A minibinder against plasmid replication protein RepB

Our starting design was a 91-residue minibinder that sat with one strand alongside a strand of its target, the bacterial plasmid replication protein RepB, and one helix against a target helix. All the structures, and the effect of every sequence change, were inferred by computation rather than measured.

Target sequence: MRLKMLKELFSAGVLRGATVIPSGNDQSAWKLMVHKLSGESVAVTVAAKPEDKIYIRLNAALMDAHRLGFRDVAVQLPEEFEREDSQRTGPLR

Starting design: QELVIEVEQDEDGDLEVRLRLGSLSARVIVRKGESSSAVSRAAARAAREMRRRLRAAGASRRLTARLRFGDEEVDEDLIDLYESLVEALAQ

Backbone model:
Amino acid sequence: MRLKMLKELFSAGVLRGATVIPSGNDQSAWKLMVHKLSGESVAVTVAAKPEDKIYIRLNAALMDAHRLGFRDVAVQLPEEFEREDSQRTGPLR
Amino acid sequence: QELVIEVEQDEDGDLEVRLRLGSLSARVIVRKGESSSAVSRAAARAAREMRRRLRAAGASRRLTARLRFGDEEVDEDLIDLYESLVEALAQ
Repeated sequence: MRLKMLKELFSAGVLRGATVIPSGNDQSAWKLMVHKLSGESVAVTVAAKPEDKIYIRLNAALMDAHRLGFRDVAVQLPEEFEREDSQRTGPLR
Repeated sequence: QELVIEVEQDEDGDLEVRLRLGSLSARVIVRKGESSSAVSRAAARAAREMRRRLRAAGASRRLTARLRFGDEEVDEDLIDLYESLVEALAQ
């Protein structure tokens, strides 16, 4: 659902919350989900398209949630599948 | 289960970062005027301490971070701090 419509729904008081979820582990990207009082959840979409908006940075998703009017936002952390290849000098010991 | 993250600015302009999950808590003060790298390191330190405590208490395999904004207007620096905290927790 487009941000413009979600902003109208927020003003109407029919939205209960927002959750940022991972789009996929390999891409390190996010999606913004909006929860209706009805129990339905919808993704924020690219304007005029049914395509989900993919956020490359978490701060962009948080900014859109704040612009919609949310002041309490949940973020699902990526599942710790197993170490990404520790190219970082892992802090292990 | 949800890890609640709150960042509040006190009267001196310092940021208080609080992380809480049930009875577990961690708190870090970020002094006004610190560099962005110092802020990121403080956030990472708080996040790593919380993860260590979670593992000691029985390791949760999935966390949801609940971010609470205090003011209606949120500047980019506060959003970046929340991003740094979440990324450190996801490590």

Binder Leu63, Ala65, Leu67 and Phe69, in and around strand 4, made backbone hydrogen bonds to target Leu77, Val75, Val73 and Arg71, respectively. Binder Arg66 and Arg68 formed salt bridges with target Asp72. From the binder's second helix, Ile79 lay against target Asn59, Leu62 and Met63, while binder Asp80 and Glu83 engaged target Arg57 and Asn59. Each mutant was made from the best design so far, initially this one, and mutations always refer to the binder.

1. The first mutant, p.Glu73Asn, was predicted to be harmless, with no real gain. This loop glutamate had only grazed target His66, and asparagine found no lasting partner, suggesting that the position contributed little. Binder Arg62 picked up a contact with target Gln76, but the starting design stayed.

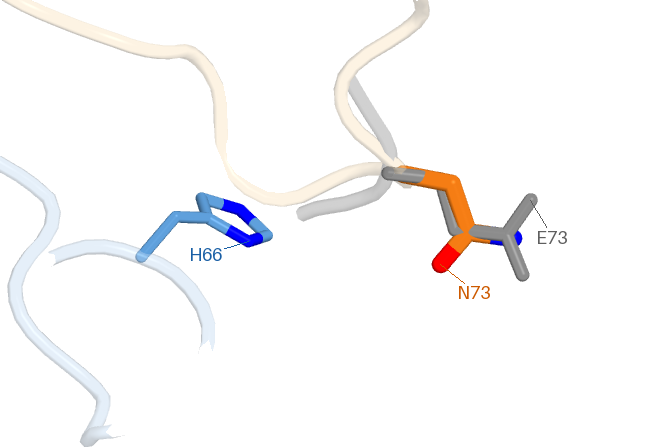
The p.Glu73Asn site beside target His66, with the old side chain in gray, the new one in orange and the target in blue. Here and below, any dashes link polar atoms that lie close in one sampled model; the text follows the consensus of the predictions, so the two can differ.

2. Together, p.Ile79Leu, p.Asp80Glu and p.Glu83Gly in helix 2 were predicted to be harmful. Leucine kept isoleucine's partners, but both salt bridges to target Arg57 disappeared, as did the hydrogen bonds to target Leu58 and Asn59. Those polar losses were the likelier cause.

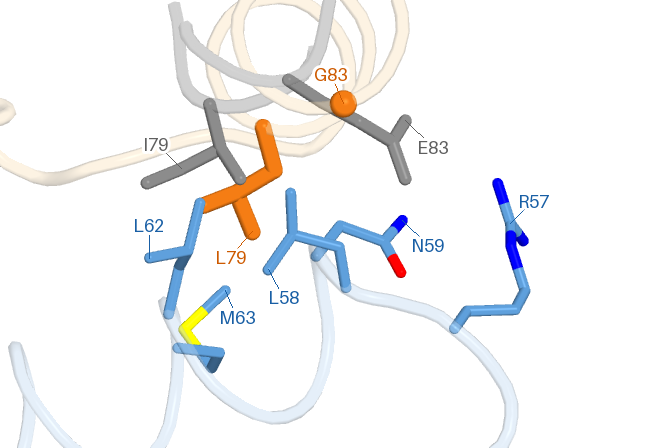
Mutations p.Ile79Leu and p.Glu83Gly with target Arg57, Leu58, Asn59, Leu62 and Met63.

3. The combination of p.Arg68Ile, p.Glu73Lys and p.Glu83Asp was predicted to be very harmful. On strand 4, isoleucine touched target Asp72 but could not pair with its charge. Binder Asp83, one carbon shorter than glutamate, kept the salt bridge to target Arg57 but no longer bonded to the backbone of target Leu58 and Asn59. Either loss could have mattered.

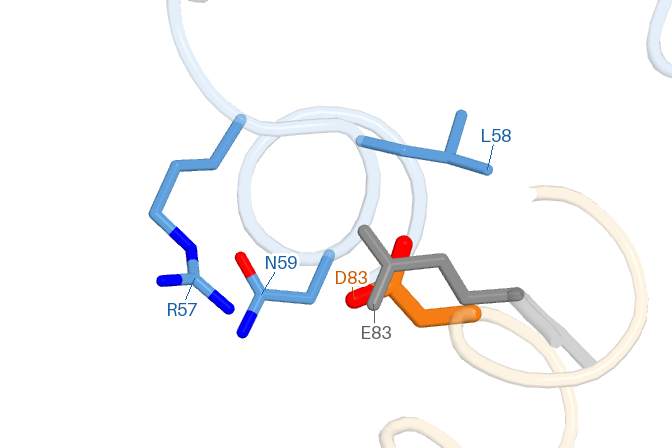
Mutation p.Glu83Asp beside target Arg57, Leu58 and Asn59.

4. Next came p.Asp80Glu, p.Leu89Pro and p.Ala90Val, predicted to be severely harmful. The original helix residues had bridged to target Arg57, brushed target Leu77 and rested on target Pro78, respectively. The mutant could not be placed reliably on the target. Proline, which lacks the backbone hydrogen a helix uses, may have distorted the end of helix 2.

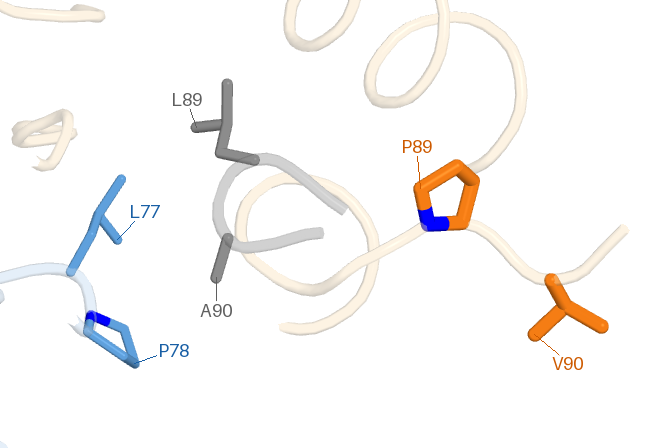
Mutations p.Ala90Val and p.Leu89Pro, overlaid on the earlier design's pose, near target Leu77 and Pro78.

5. For p.Leu67Ser, p.Arg68Gln and p.Glu73Arg, the predicted effect was very harmful. Binder Leu67 had nestled against target Leu62 and Val75, and binder Arg68 had paired with target Asp72. No dependable arrangement emerged, perhaps because a polar serine now faced a hydrophobic patch while the neighboring charge was gone.

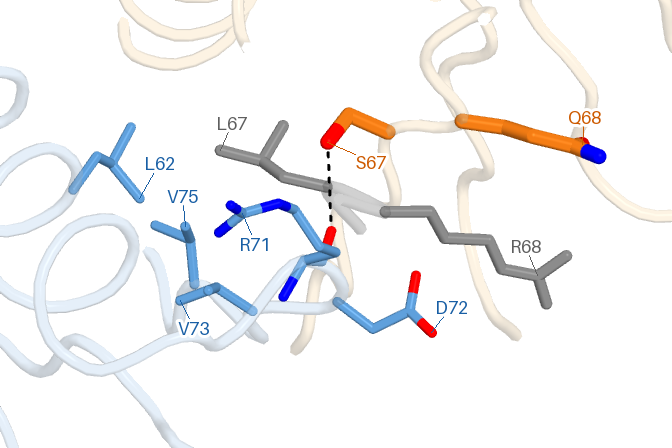
Mutations p.Leu67Ser and p.Arg68Gln with target Leu62, Arg71, Asp72, Val73 and Val75.

6. A mutant carrying p.Arg62Trp, p.Leu67Gly, p.Glu73Leu and p.Glu83Gln was also predicted to be very harmful. It removed the charges that had paired with target Glu79 and Arg57, and put flexible glycine in the pairing strand. Its position on the target was uncertain, and no single mutation could be blamed.

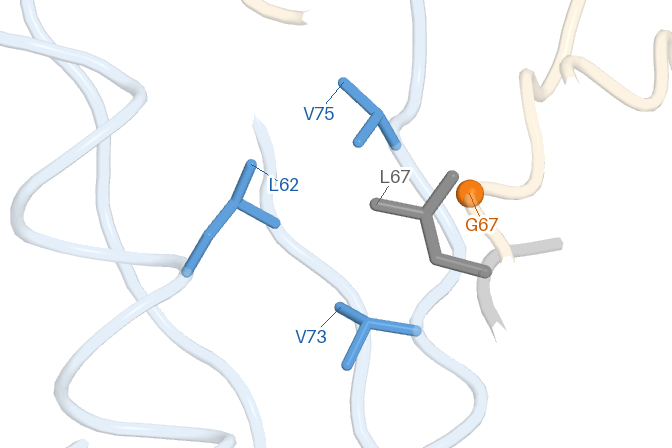
Mutation p.Leu67Gly facing target Leu62, Val73 and Val75.

7. With p.Ala65Glu, p.Leu67Met, p.Glu83Ala and p.Leu89Tyr, the design met a change predicted to be severely harmful. No trustworthy complex was obtained. Alanine could not have supplied glutamate's bonds to target Arg57, Leu58 and Asn59, and a charge had entered the strand opposite target Val75. Whether methionine alone would have suited position 67 remained open.

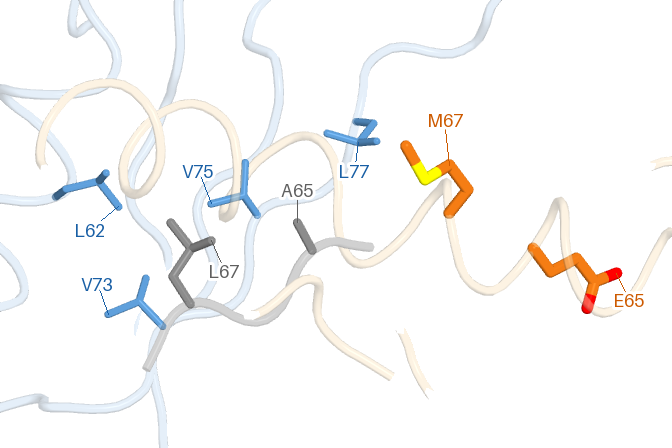
Mutations p.Leu67Met and p.Ala65Glu, overlaid on the earlier pose, with target Leu62, Val73, Val75 and Leu77.

8. On its own, p.Arg66His was predicted to be harmless, though no improvement. This strand position gave up its salt bridge to target Asp72 and only skimmed the surface, while binder Asp71 gained a backbone hydrogen bond with target Arg71. The bridge seemed dispensable, possibly because binder Arg68 served the same aspartate. The mutation was not kept.

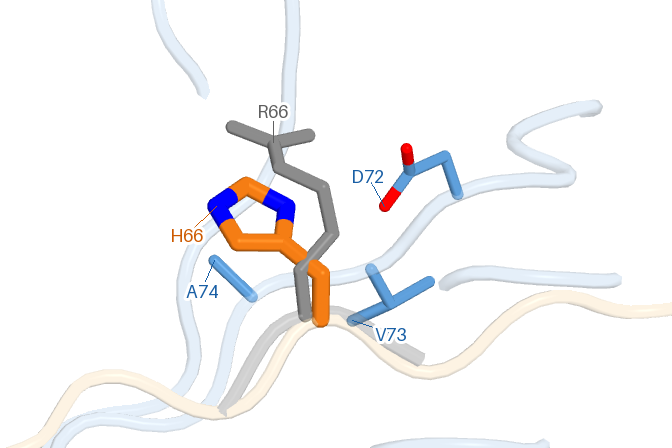
Mutation p.Arg66His alongside target Asp72, Val73 and Ala74.

9. The set p.Ala65Glu, p.Leu67Gln, p.Glu72Thr and p.Glu76Asp was predicted to be very harmful. Binder Glu72 had bonded to target His66 and Arg71 through its backbone, and binder Glu76 had scarcely reached target Asn59. The new contacts could not be read with confidence, but suspicion fell on the polar side chains introduced opposite target Val75 and Val73.

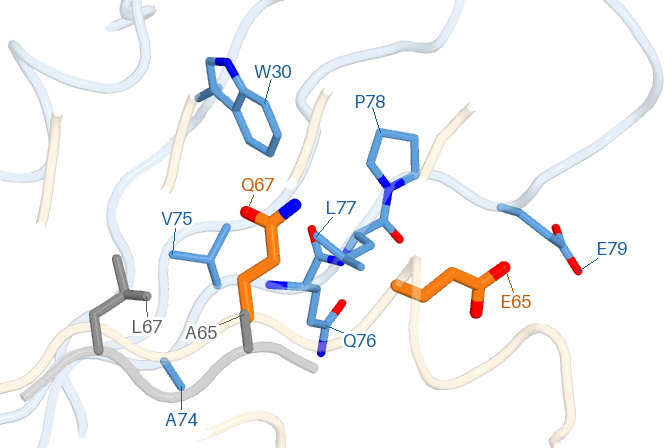
Mutations p.Leu67Gln and p.Ala65Glu, overlaid on the earlier pose, with target Trp30 and Ala74 through Glu79.

10. The single mutation p.Leu67Asn was predicted to be severely harmful. Here one substitution was enough to leave the binder without a reliable placement. Asparagine is close to leucine in size, but it is polar and less inclined to form strands. It probably suited neither the hydrophobic surface of target Leu62 and Val75 nor the backbone pairing with target Val73.

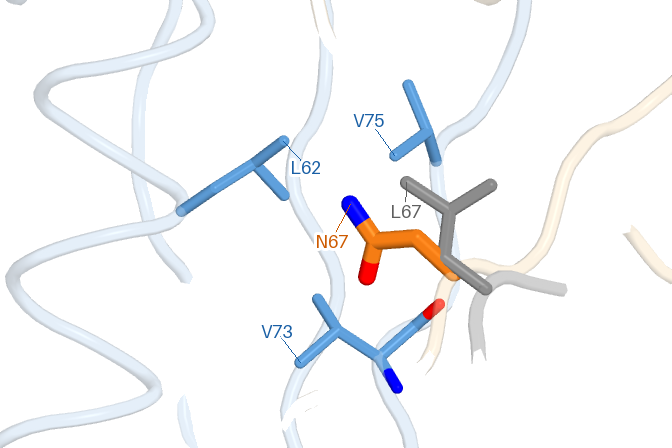
Mutation p.Leu67Asn, overlaid on the earlier pose, facing target Leu62, Val73 and Val75.

11. Combining p.Thr64Ser, p.Ala65Ser and p.Glu83Gly was predicted to be very harmful. Binder Ser65 kept the backbone bond to target Val75, but position 64 lost its packing against target Ala74, and glycine erased the network around target Arg57. The binder shifted, and its Leu67 left target Val75. New contacts, from binder Tyr82 to target Leu62 and Val75 and from binder Glu87 to the backbone of target Leu58, evidently did not compensate.

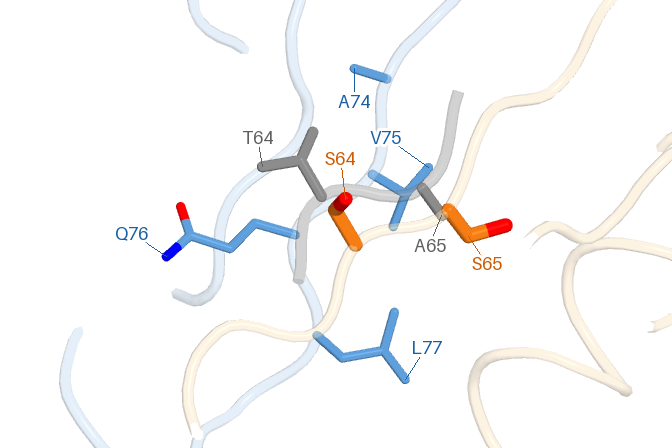
Mutations p.Ala65Ser and p.Thr64Ser alongside target Ala74, Val75, Gln76 and Leu77.

12. The single mutation p.Ile79Phe was predicted to be helpful, and this mutant became the best design so far. From helix 2, phenylalanine kept the contacts with target Asn59, Leu62 and Met63 and also reached target His66. The larger, flat ring presumably covered this face of the target helix more fully.

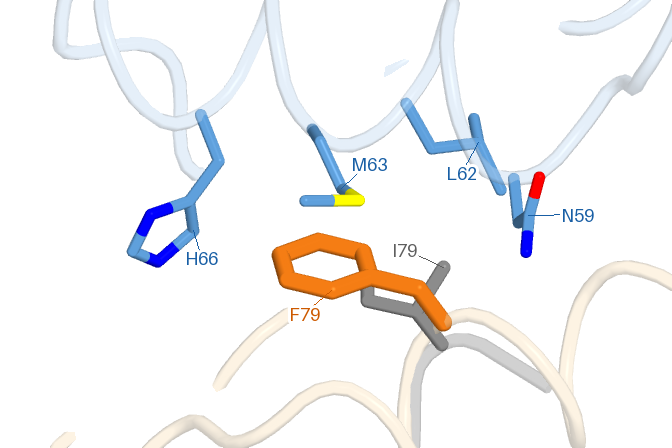
Mutation p.Ile79Phe against target Asn59, Leu62, Met63 and His66.

13. On that new background, p.Leu63Met, p.Leu67Ile and p.Asp80Ser were predicted to be harmless, without an advantage, and were not kept. Methionine preserved the loop's contacts with target Leu77. Isoleucine lost target Val75 but still met target Leu62 and paired with target Val73. Serine hydrogen-bonded to target Asn59 without bridging to target Arg57, suggesting that position 80 could do without its charge.

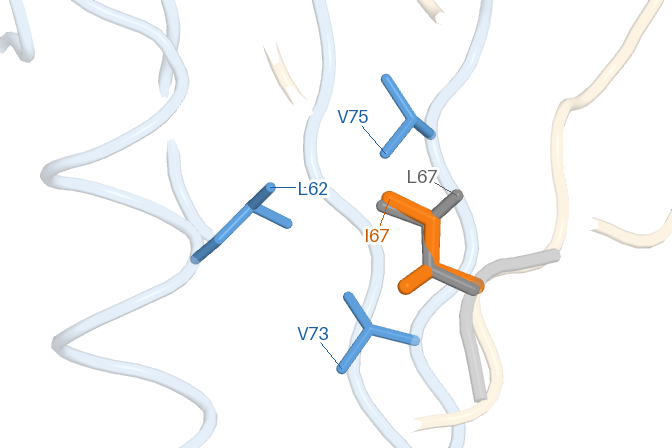
Mutation p.Leu67Ile with target Leu62, Val73 and Val75.

14. The trio p.Leu63Arg, p.Leu67Val and p.Glu87Leu was predicted to be helpful, and all three were carried forward. Binder Arg63 kept the backbone bond to target Leu77 and lay against acidic target Glu79. Valine, a good strand former, held the bond to target Val73 but lost leucine's packing. In helix 2, previously idle position 87 now met target Trp30, while binder Val86 and Ala90 gained target Val75 and Leu77. The helix may have settled more snugly, though the credit could not be divided.

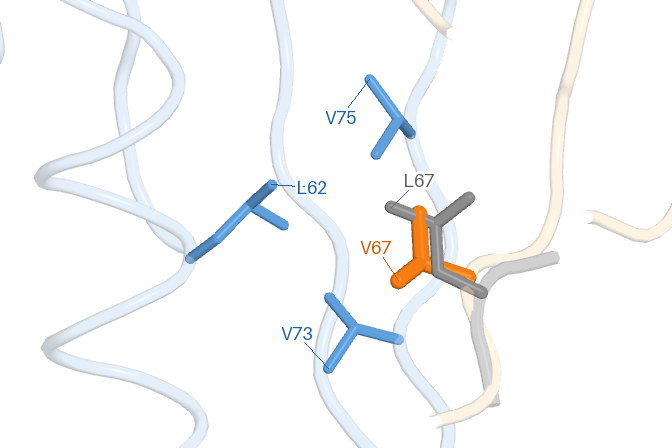
Mutation p.Leu67Val opposite target Leu62, Val73 and Val75.

15. Then p.Arg55Lys, p.Ala65Ser, p.Phe69Trp and p.Phe79Ala were together predicted to be very harmful. Binder position 55 had no steady partner before or after, and serine kept the strand pairing. Tryptophan in the loop added target Leu62, Phe70 and Val73 to its neighbors, and the binder's tail reached target Phe81. Alanine at 79, however, lost target Leu62 and His66. Removing that ring plausibly outweighed the added contacts.

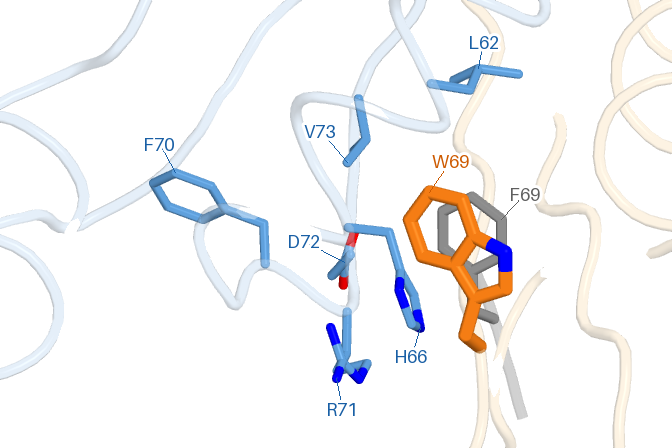
Mutation p.Phe69Trp among target Leu62, His66 and Phe70 through Val73.

16. For p.Ser25Val, p.Ala59Gln, p.Thr64Val and p.Val74Pro, the predicted effect was helpful, making this the best design so far. Binder positions 25 and 59 had no lasting target contact, position 64 still only brushed the target strand, and proline rested on target His66 as valine had. Binder Phe79 even lost touch with target Asn59. The contacts did not explain the gain, although proline might have stiffened its loop.

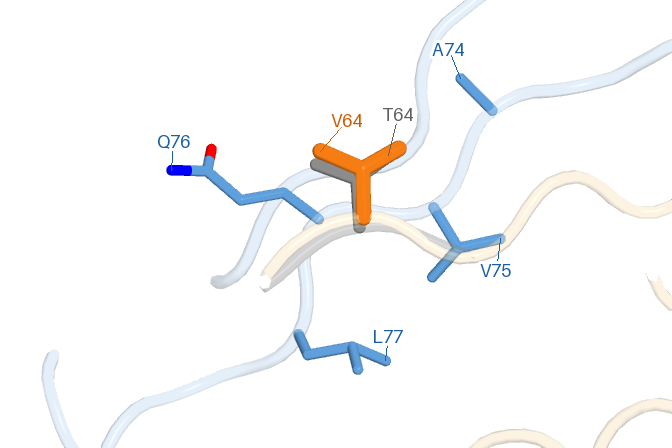
Mutation p.Thr64Val beside target Ala74, Val75, Gln76 and Leu77.

17. A mutant with p.Val64Thr, p.Val67Leu, p.Pro74Ile and p.Phe79Val was predicted to be harmful and was set aside. Leucine regained target Leu62 and Val75, and isoleucine added target Met63. Valine at 79 picked up target Asn59 but lost target Leu62 and His66. Binder Glu83 also lost its bond to the backbone of target Asn59, and binder Ala90 left target Leu77. Shrinking position 79 was again a plausible cause, though not an isolated one.

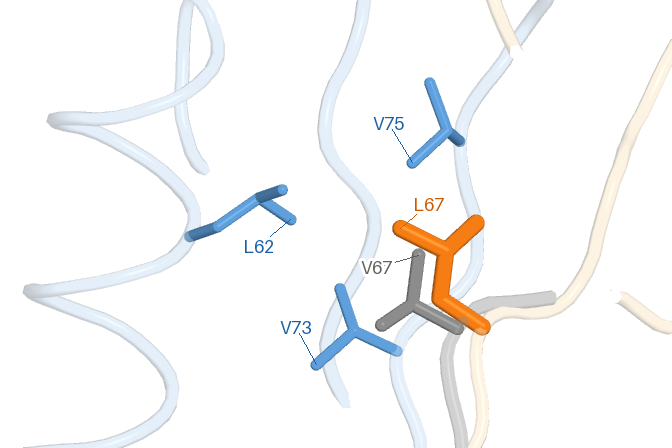
Mutation p.Val67Leu facing target Leu62, Val73 and Val75.

The best design overall was mutant 16, predicted to be far better than the start. It carried p.Ser25Val, p.Ala59Gln, p.Leu63Arg, p.Thr64Val, p.Leu67Val, p.Val74Pro, p.Ile79Phe and p.Glu87Leu. Its interface was modelled with confidence and included a salt bridge from binder Arg63 to target Glu79.

Final design: QELVIEVEQDEDGDLEVRLRLGSLVARVIVRKGESSSAVSRAAARAAREMRRRLRAAGQSRRRVARVRFGDEEPDEDLFDLYESLVLALAQ

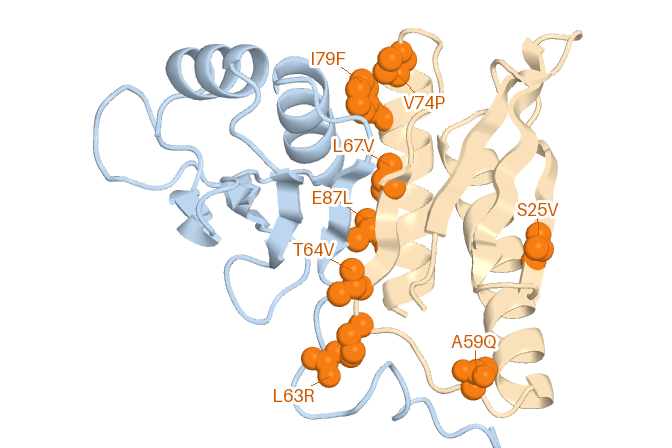
The whole final complex, with the target in pale blue, the binder in pale orange and the side chains that differ from the start as orange spheres.

So what did RepB want from a binder? The predictions favored backbone pairing from binder positions 63, 65, 67 and 69 along target Arg71 to Leu77. The leading designs kept a small alanine at 65, phenylalanine at 69 against target His66, and arginines near target Asp72 and Glu79. Position 67 suited a branched hydrophobic side chain, whether leucine, isoleucine or valine.

Against the target helix, the predictions favored phenylalanine at binder position 79, spanning target Leu62, Met63 and His66. They also favored glutamate at 83, long enough to reach both target Arg57 and the backbone of target Leu58 and Asn59, with nonpolar binder residues at 86 and 90 completing the surface. Binder positions 66, 73 and 80 appeared more forgiving.

The predictions argued against a polar residue or glycine at binder position 67, most directly asparagine. On evidence from combined mutations only, they also argued against replacing binder Ala65 or Glu83, shrinking binder Phe79, or putting proline into helix 2.